Designing a small helical binder for RecX

A tyrosine on a loop of RecX, a bacterial regulatory protein, sits in the middle of the site explored here. Nearby are leucines, a histidine and several charged side chains. The binder is a 91-residue minibinder from Eubacteriales RecX design work, and it meets this surface with its first and third helices. All structures and outcomes below are computed, so they are a model's forecasts of binding and not measurements.

The RecX target sequence: MRQRQPGKDAEKSGDIKRARHRALHILERSDRTEKELRAKLEQNYKPEAVEDAVAYVKKYHYLDDMRYTVNYLNSRGRVKSRRQVEQELLYKKGISKEILEEALQEAEPQDEREQIRRWMEKKQIHPETASQDELRKFYLFLMRRGFRSEDILSEIRVAAF

The starting binder: MEDIQEEFVKLLDKFEESPSPESFRELFKIAEKLPEALKEIEEEDVDEEEVEELIALRLMRRILRRAVWRQYWKFKKQEKRRRRRRRRRRR

Predicted starting complex, target first:
């Protein structure tokens, strides 16, 4: 029987128990999406062990994209616009549109006009005394962060730009 | 360990589908068991299998605490909205 020599390139393991242990360790440290957990496990484990570990942590709700998304919306949605948070979930975190739509029904509503007022205070924007150039720059700043045009215009008391 | 995991899933699903004082108390009983199980493991020399159990118990505790707080805040928001609607009708 020929003994296999270890090489410099780490060979991926098929060890189911170790993959489950690694998955639990990753999740215990922080919440992850399924996409994120798979990516970490795939670095060191063969597809069979990865699929088993993912199925295991999903079975016991240690991994749950719906829960992740609701928590993300509730936490990040306090400081970022709804649109910015949604784009991060879809394109950075690997959350499906279906899960996002369902999670939006579950998540806490956010007061985006209050978020705009907080930005006005931080940037010292006073609609009564600010120049039109200052208000235009502030409007564009918030538009880039995904705030709704009508909400911004209402808060800075401008009909249009 | 497997028994606790299966009971956790069953009670968590029940609580999230039908939040009630009864399902909350059932879930709270699991939350009471987790600290005792963690103490037993920490008082012994822990081998590799026991480390896995410790990690899973810590995960369950975190998930339970978040689920309980989320439902508590839902009840508080519903209660606040009902009080505001009653005030408008009476005035």
């Amino acid at each position: 029987m020929r003994q296999r020599q270890p090489g410099k390139d780490a060979e991926k393991s098929g060890d189911i128990k170790r993959a489950r242990h690694r998955a639990l360790h990753i999740l215990e440290r922080s919440d992850r999406t399924e996409k994120e957990l798979r990516a970490k496990l795939e670095q060191n484990y063969k597809p069979e062990a990865v699929e088993d570990a993912v199925a295991y942590v999903k079975k016991y709700h240690y991994l749950d994209d719906m829960r992740y998304t609701v928590n993300y919306l509730n936490s990040r949605g306090r400081v970022k616009s709804r649109r910015q948070v949604e784009q991060e979930l879809l394109y950075k975190k690997g959350i499906s549109k279906e899960i996002l739509e369902e999670a939006l029904q579950e998540a806490e509503p956010q007061d985006e006009r209050e978020q705009i007022r907080r930005w006005m205070e931080k940037k010292q924007i006073h609609p009564e005394t600010a120049s039109q150039d200052e208000l235009r720059k502030f409007y564009l700043f918030l538009m880039r962060r995904g705030f709704r045009s009508e909400d911004i215009l209402s808060e800075i008391r401008v009909a249009a730009f | 360990m497997e028994d606790i995991q299966e009971e956790f899933v069953k009670l968590l699903d029940k609580f999230e589908e039908s939040p009630s004082p009864e399902s909350f108390r059932e879930l709270f009983k699991i939350a009471e068991k987790l600290p005792e199980a963690l103490k037993e493991i920490e008082e012994e020399d822990v081998d590799e299998e026991e480390v896995e159990e410790l990690i899973a118990l810590r995960l369950m505790r975190r998930i339970l605490r978040r689920a309980v707080w989320r439902q508590y805040w839902k009840f508080k928001k519903q209660e606040k909205r009902r009080r505001r609607r009653r005030r408008r009708r009476r005035r």

At the outset, binder residues Leu59, Met60 and Ile63 surround that tyrosine, the target's Tyr62. Substitutions always refer to the binder, and each variant is built on and compared with the working design, the best so far.

Glu16Arg + Arg66Lys ranks higher than the start and becomes the working design. Glu16 has no steady partner, whereas Arg16 hydrogen bonds to the target's His61 and forms a salt bridge with its Asp64. Lys66 gives up the old bridge to the target's Asp31, which binder Arg62 also loses. Placing a positive charge near Asp64 plausibly outweighs those losses, though neither substitution is tested alone.

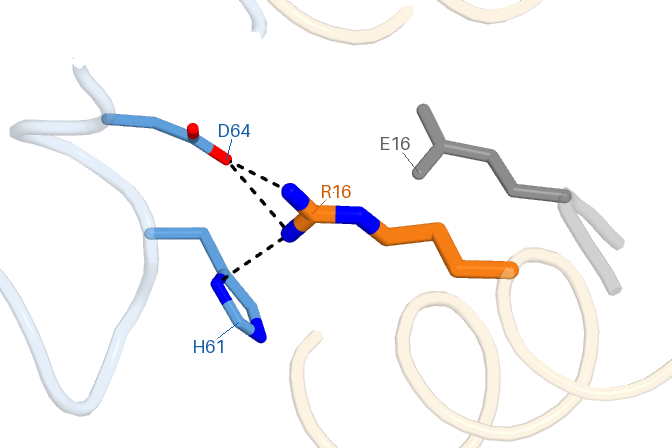
Glu16Arg beside the target's His61 and Asp64, with the old side chain gray, the new one orange and target residues blue. Dashes in these pictures mark polar contacts in a single prediction; the discussion ignores those that don't recur across predictions.

With Leu59Ile + Ile63Lys, computed binding drops sharply, and the model cannot place the binder reliably. Leu59 had rested against the target's Leu24, Leu27, Glu28 and Tyr62, and Ile63 against its Tyr62 and Arg67. The lysine is the likelier culprit, since it brings a positive charge to a packing position beside an arginine.

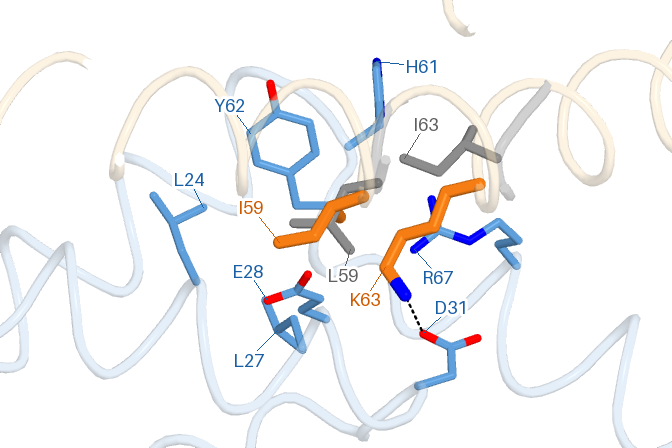
Leu59Ile and Ile63Lys near the target's Leu24, Leu27, Tyr62 and Arg67.

Ile63Arg + Arg70Gln is also far inferior by the score, with no dependable binding mode. Arg70 had only grazed the target's Asn71 and Asn74, so suspicion again falls on a positive charge at binder position 63.

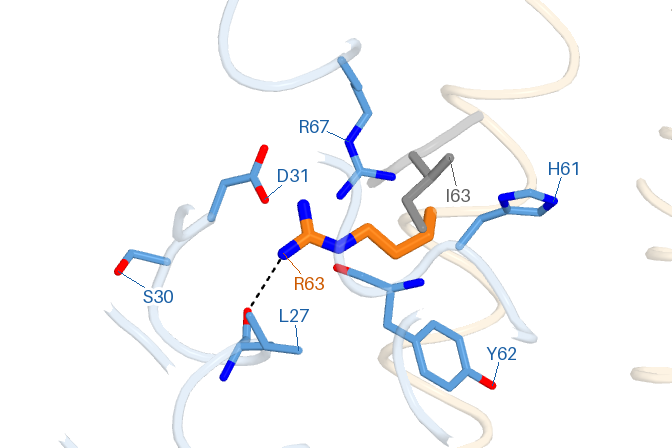
Ile63Arg with the target's His61, Tyr62 and Arg67.

Ile63Leu + Lys74Glu ranks lower. Leucine keeps the contacts with the target's Tyr62 and Arg67, while Glu74 loses the lysine's faint touch on the target's Glu106. Either leucine's different shape or a new negative charge near an acidic region could be responsible.

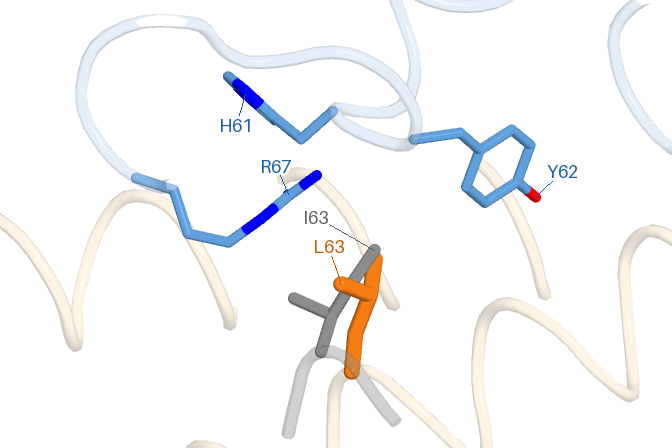
Ile63Leu next to the target's Tyr62 and Arg67.

Ala56Ile raises computed binding and is carried forward. The alanine lay against the target's Tyr62, and the isoleucine reaches its Leu24. A larger hydrophobic side chain probably fills space that a methyl group leaves open.

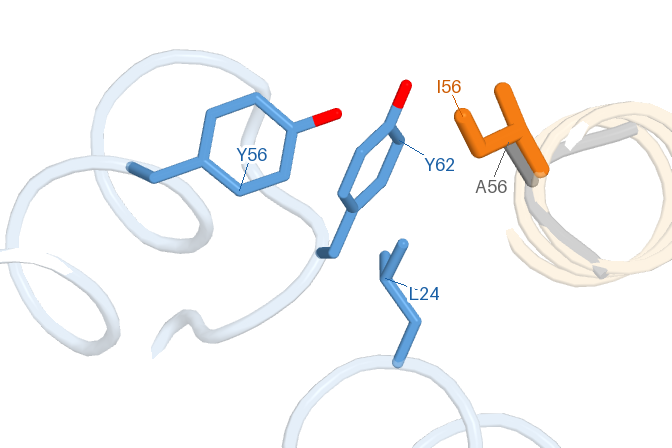
Ala56Ile among the target's Leu24, Tyr56 and Tyr62.

Lys77Arg leaves the ranking essentially unchanged and is not kept. Lysine only brushes the target's Gln105, while arginine makes a salt bridge with its Glu108. An exposed ion pair competes with water, which may be why it adds so little.

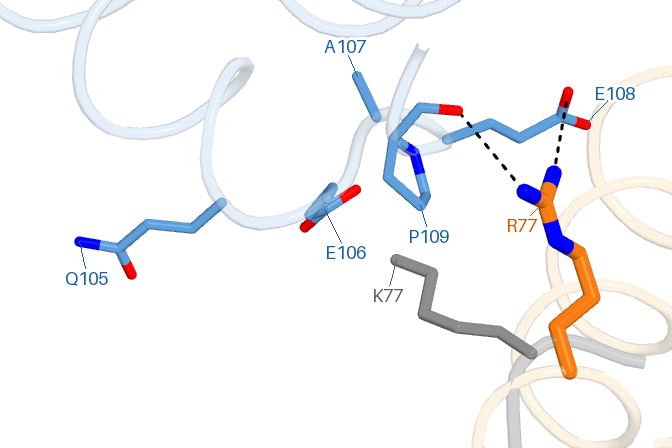
Lys77Arg by the target's stretch from Gln105 to Pro109.

Glu6Ser + Leu59Gln + Arg70Tyr + Trp73Tyr ranks much lower, and the binder shifts on the target. Ser6 loses the glutamate's salt bridge to the target's Lys59 and hydrogen bond to its Tyr60. Gln59 leaves the target's Leu24, Leu27 and Tyr62 and hydrogen bonds to its His25 instead, and binder Arg16 loses its hold. Both new tyrosines find partners around the target's Val70, but these apparently cannot make up for what is lost.

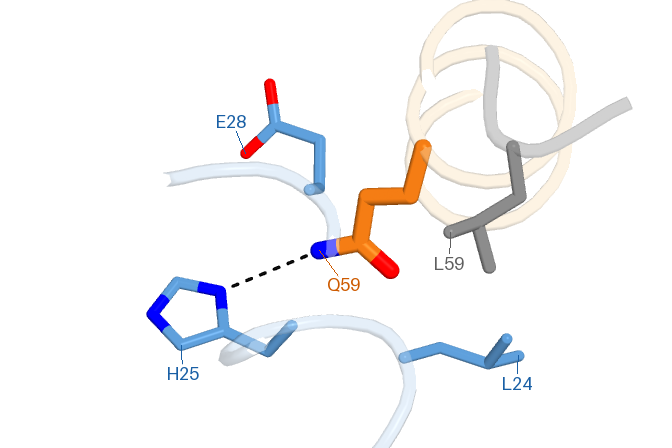
Leu59Gln with the target's Leu24, His25 and Glu28, the old binder laid onto the new pose.

For Gln5Leu + Glu6Asp + Glu52Asp + Arg62Lys, computed binding falls steeply and no convincing complex emerges. All four original residues make hydrogen bonds: Gln5 to the target's Tyr56 and Tyr62, Glu6 to its Tyr60, Glu52 to its His21, and Arg62 to its backbone at Leu27 and Glu28. Leucine's side chain cannot hydrogen bond, aspartate has less reach, and lysine lacks arginine's spread of donors, so any of them could contribute.

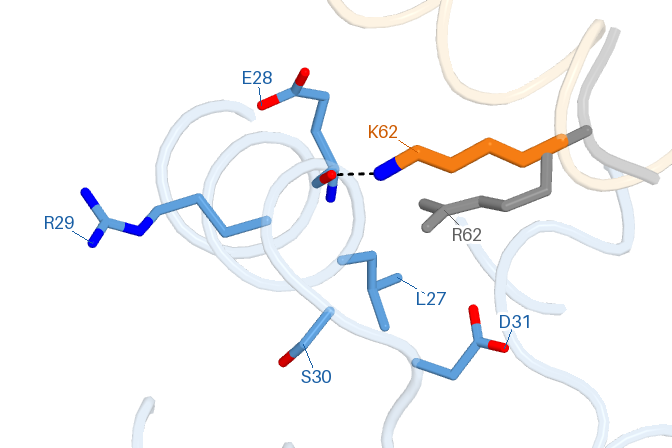
Arg62Lys alongside target residues Leu27 to Asp31.

Gln5Ala + Asp13Ser + Arg70His + Lys77Trp is inferior by the score. Ala5 drops the bonds to the target's Tyr56 and Tyr62, Ser13 drops one to its His61, and binder Glu6 loses its salt bridge. His70 gains a hydrogen bond to the target's Asn74 and Trp77 leans on its Pro109, but loosening the first helix seems to cost more.

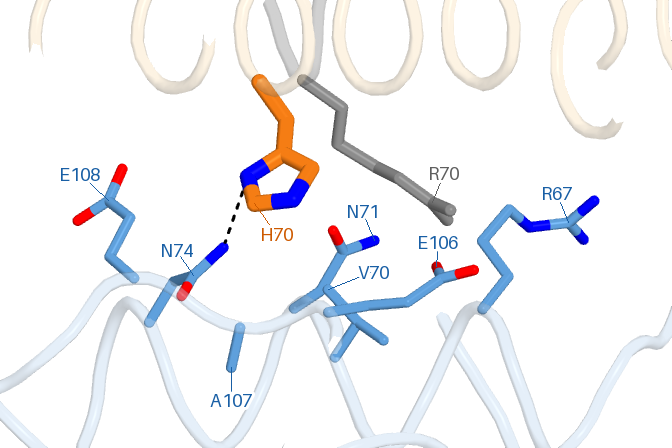
Arg70His near the target's Val70, Asn71 and Asn74.

Glu52Pro + Ile56Tyr + Arg62Val + Lys77Arg ranks far below the working design, and its placement is uncertain. Proline can disrupt a helix and cannot keep the bond to the target's His21, tyrosine may crowd its Leu24, and valine cannot bond to the backbone as Arg62 does. Only Lys77Arg has been tried alone, without harm.

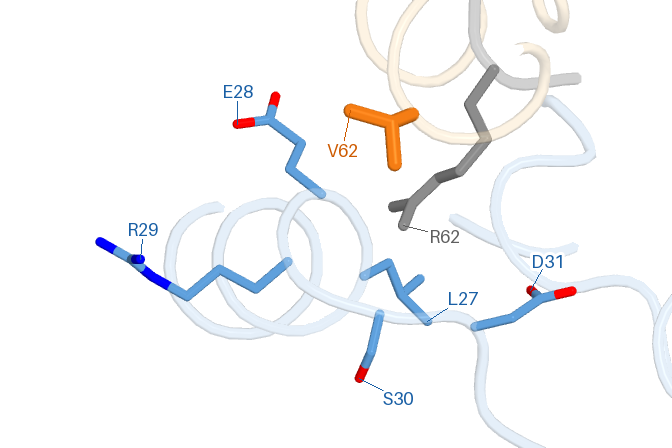
Arg62Val opposite target residues Leu27 to Asp31.

Computed binding goes down with Val9Gln + Ile55Arg. Gln9 trades the valine's contact with the target's Tyr60 for one with its Lys59. Arg55 gains a hydrogen bond to the target's His25 and a salt bridge to its Glu28 but leaves its Leu24. The polar gains appear to be poor payment for hydrophobic packing.

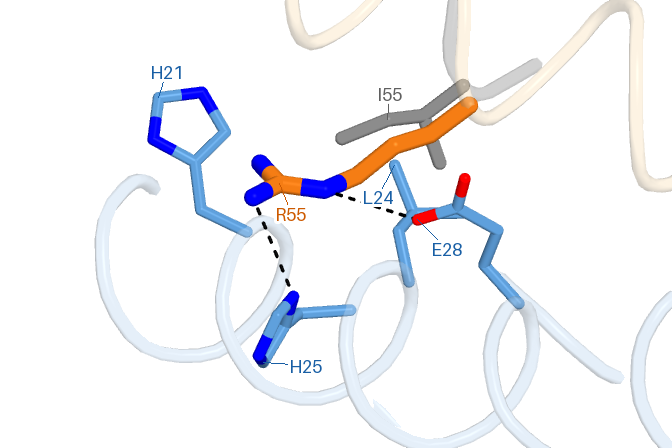
Ile55Arg with the target's His21, Leu24, His25 and Glu28.

Trp73Arg is level by the score, so the tryptophan stays. It lies against the target's Glu108, while the arginine finds no lasting partner, suggesting that this contact matters little.

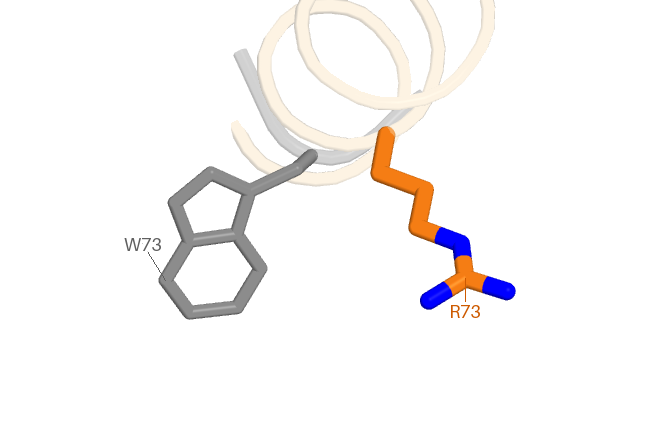
Trp73Arg, with the old binder laid onto the new pose and no target residue near enough to draw.

Glu6Ala + Arg58Leu is markedly inferior by the score. Each substitution removes a salt bridge, Glu6's with the target's Lys59 and Arg58's with its Glu28. Ala6 also loses the hydrogen bond to the target's Tyr60, and Leu58 merely rests against Glu28. Charge pairing probably matters at one or both positions.

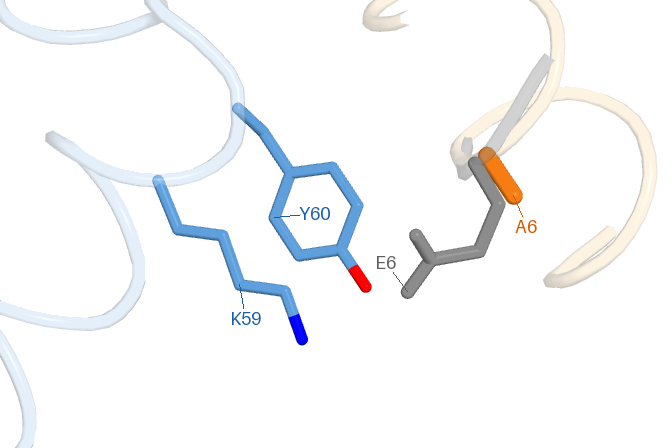
Glu6Ala beside the target's Lys59 and Tyr60.

Asp13Thr ranks about the same and is set aside. The aspartate's hydrogen bond to the target's His61 fades to a light touch, so that bond looks dispensable. Elsewhere, binder Lys66 gains a salt bridge and Arg58 loses one.

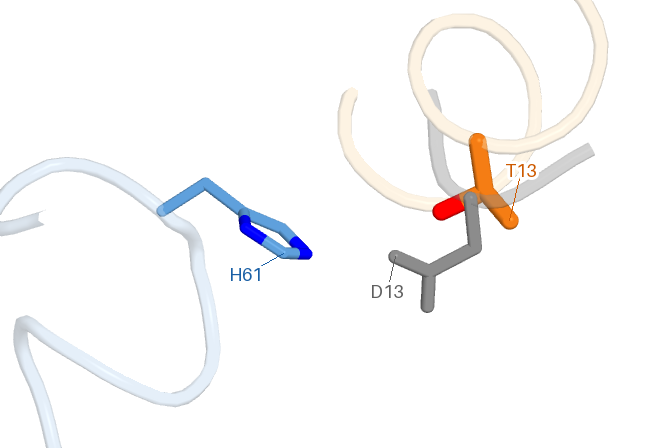
Asp13Thr next to the target's His61.

Leu59Ile + Arg70Asn + Trp73Arg + Lys77Arg is superior by the score and becomes the working design. Ile59 keeps the leucine's partners, which supports blaming Ile63Lys for the earlier collapse. Asn70 exchanges contact with the target's Val70 for a hydrogen bond to its Asn71. Arg73 and Arg77 both form salt bridges with the target's Glu108, although Arg73 sits near its Arg78, a like charge. Neither arginine helped alone, so the gain may come from their combination or from the other substitutions.

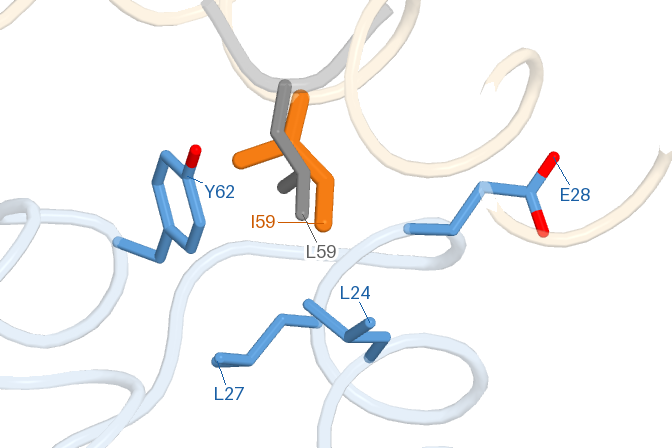
Leu59Ile among the target's Leu24, Leu27, Glu28 and Tyr62.

Ile59Phe + Lys66Ser sends computed binding far down. Phe59 loses the target's Leu24, binder Gln5 and Phe8 stop packing against the target's Tyr62, and Ser66 scarcely reaches the target's Asn71, where lysine rested. The ring may be too bulky for this spot, though the serine could share the blame.

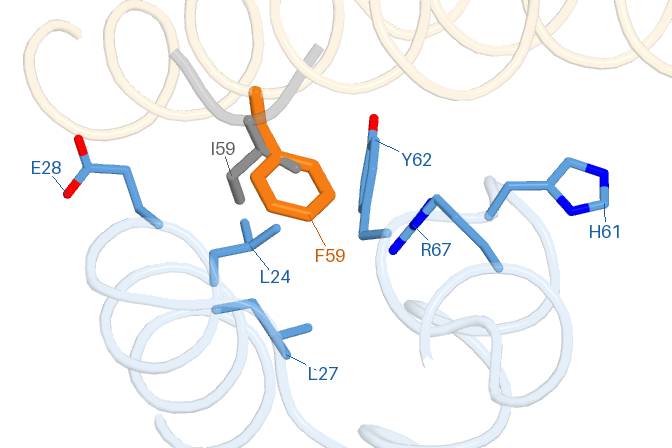
Ile59Phe with the target's Leu24, Leu27, Glu28 and Tyr62.

Pro19Gly + Leu38Ile ranks much higher and is adopted. Position 19 is in a binder loop and position 38 in the second helix, and neither steadily touches the target before or after. The contacts do not explain this result, though a change in how the binder's own helices settle is possible.

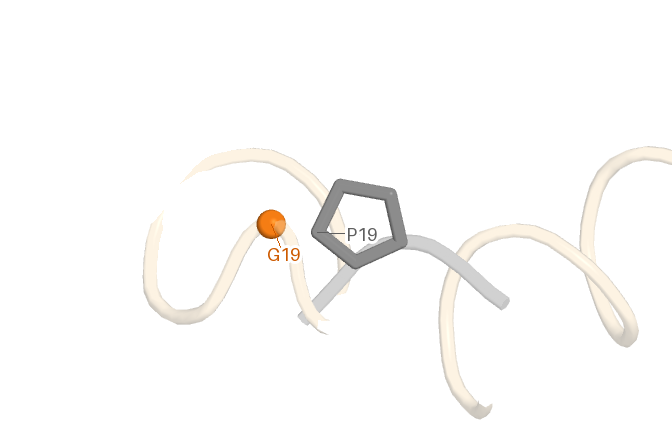
Pro19Gly, with no target residue close enough to draw.

Phe8Met + Arg16Gln + Lys66Arg + Arg73Leu ranks lower. Met8 loses the phenylalanine's contact with the target's Tyr62, and Gln16 and Leu73 give up salt bridges to its Asp64 and Glu108. Arg66 rests on the target's Asn71 as lysine did. Relief from like charges near the target's Arg67 and Arg78 apparently fails to offset the losses.

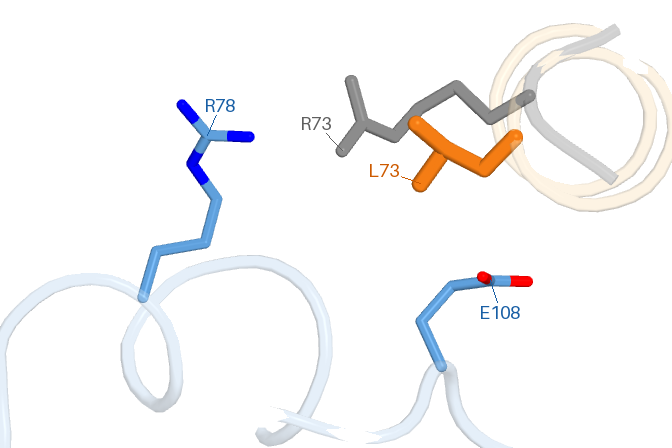
Arg73Leu near the target's Arg78 and Glu108.

The best design is therefore the one completed by Pro19Gly + Leu38Ile, which also carries Glu16Arg, Ala56Ile, Leu59Ile, Arg66Lys, Arg70Asn, Trp73Arg and Lys77Arg. It ranks far above the start, with a confidently predicted interface.

Its sequence: MEDIQEEFVKLLDKFRESGSPESFRELFKIAEKLPEAIKEIEEEDVDEEEVEELIILRIMRRILRKAVWNQYRKFKRQEKRRRRRRRRRRR

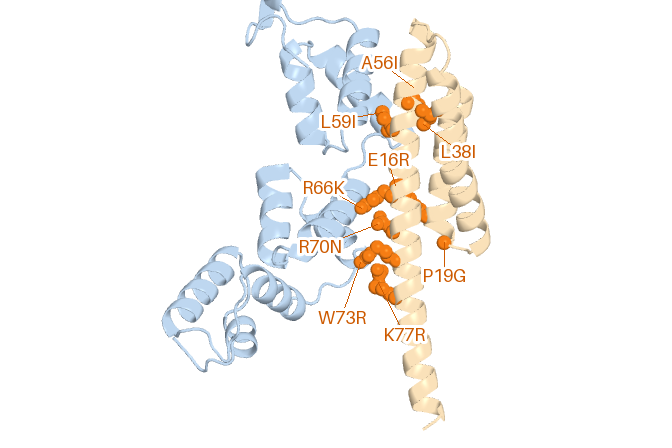
The final complex, with the target pale blue, the binder pale orange and side chains that differ from the start as orange spheres.

The predictions favor medium-sized hydrophobic side chains over the target's Leu24, Leu27 and Tyr62: isoleucine at binder positions 55, 56 and 63, and leucine or isoleucine at 59, supported by Phe8, Val9 and Met60. Around that core they favor keeping the binder's Gln5 for the target's tyrosines, Glu52 for its His21 and Arg62 for its backbone, along with arginines at 16 and 58 facing its Asp64 and Glu28. Binder Glu6 also looks worth retaining, although it makes no steady contact in the final model. Toward the end of the third helix, asparagine at 70 and arginines at 73 and 77 suit the target's Asn71 and Glu108, but only as a group are they linked to a gain.

The predictions argue against positive charge at binder position 63, polar or bulky aromatic residues at 59, and trading core packing for polar contacts. Most of this evidence comes from combined substitutions, so individual roles remain inferences, and the large computed gain from positions 19 and 38 suggests that residues away from the interface deserve attention too.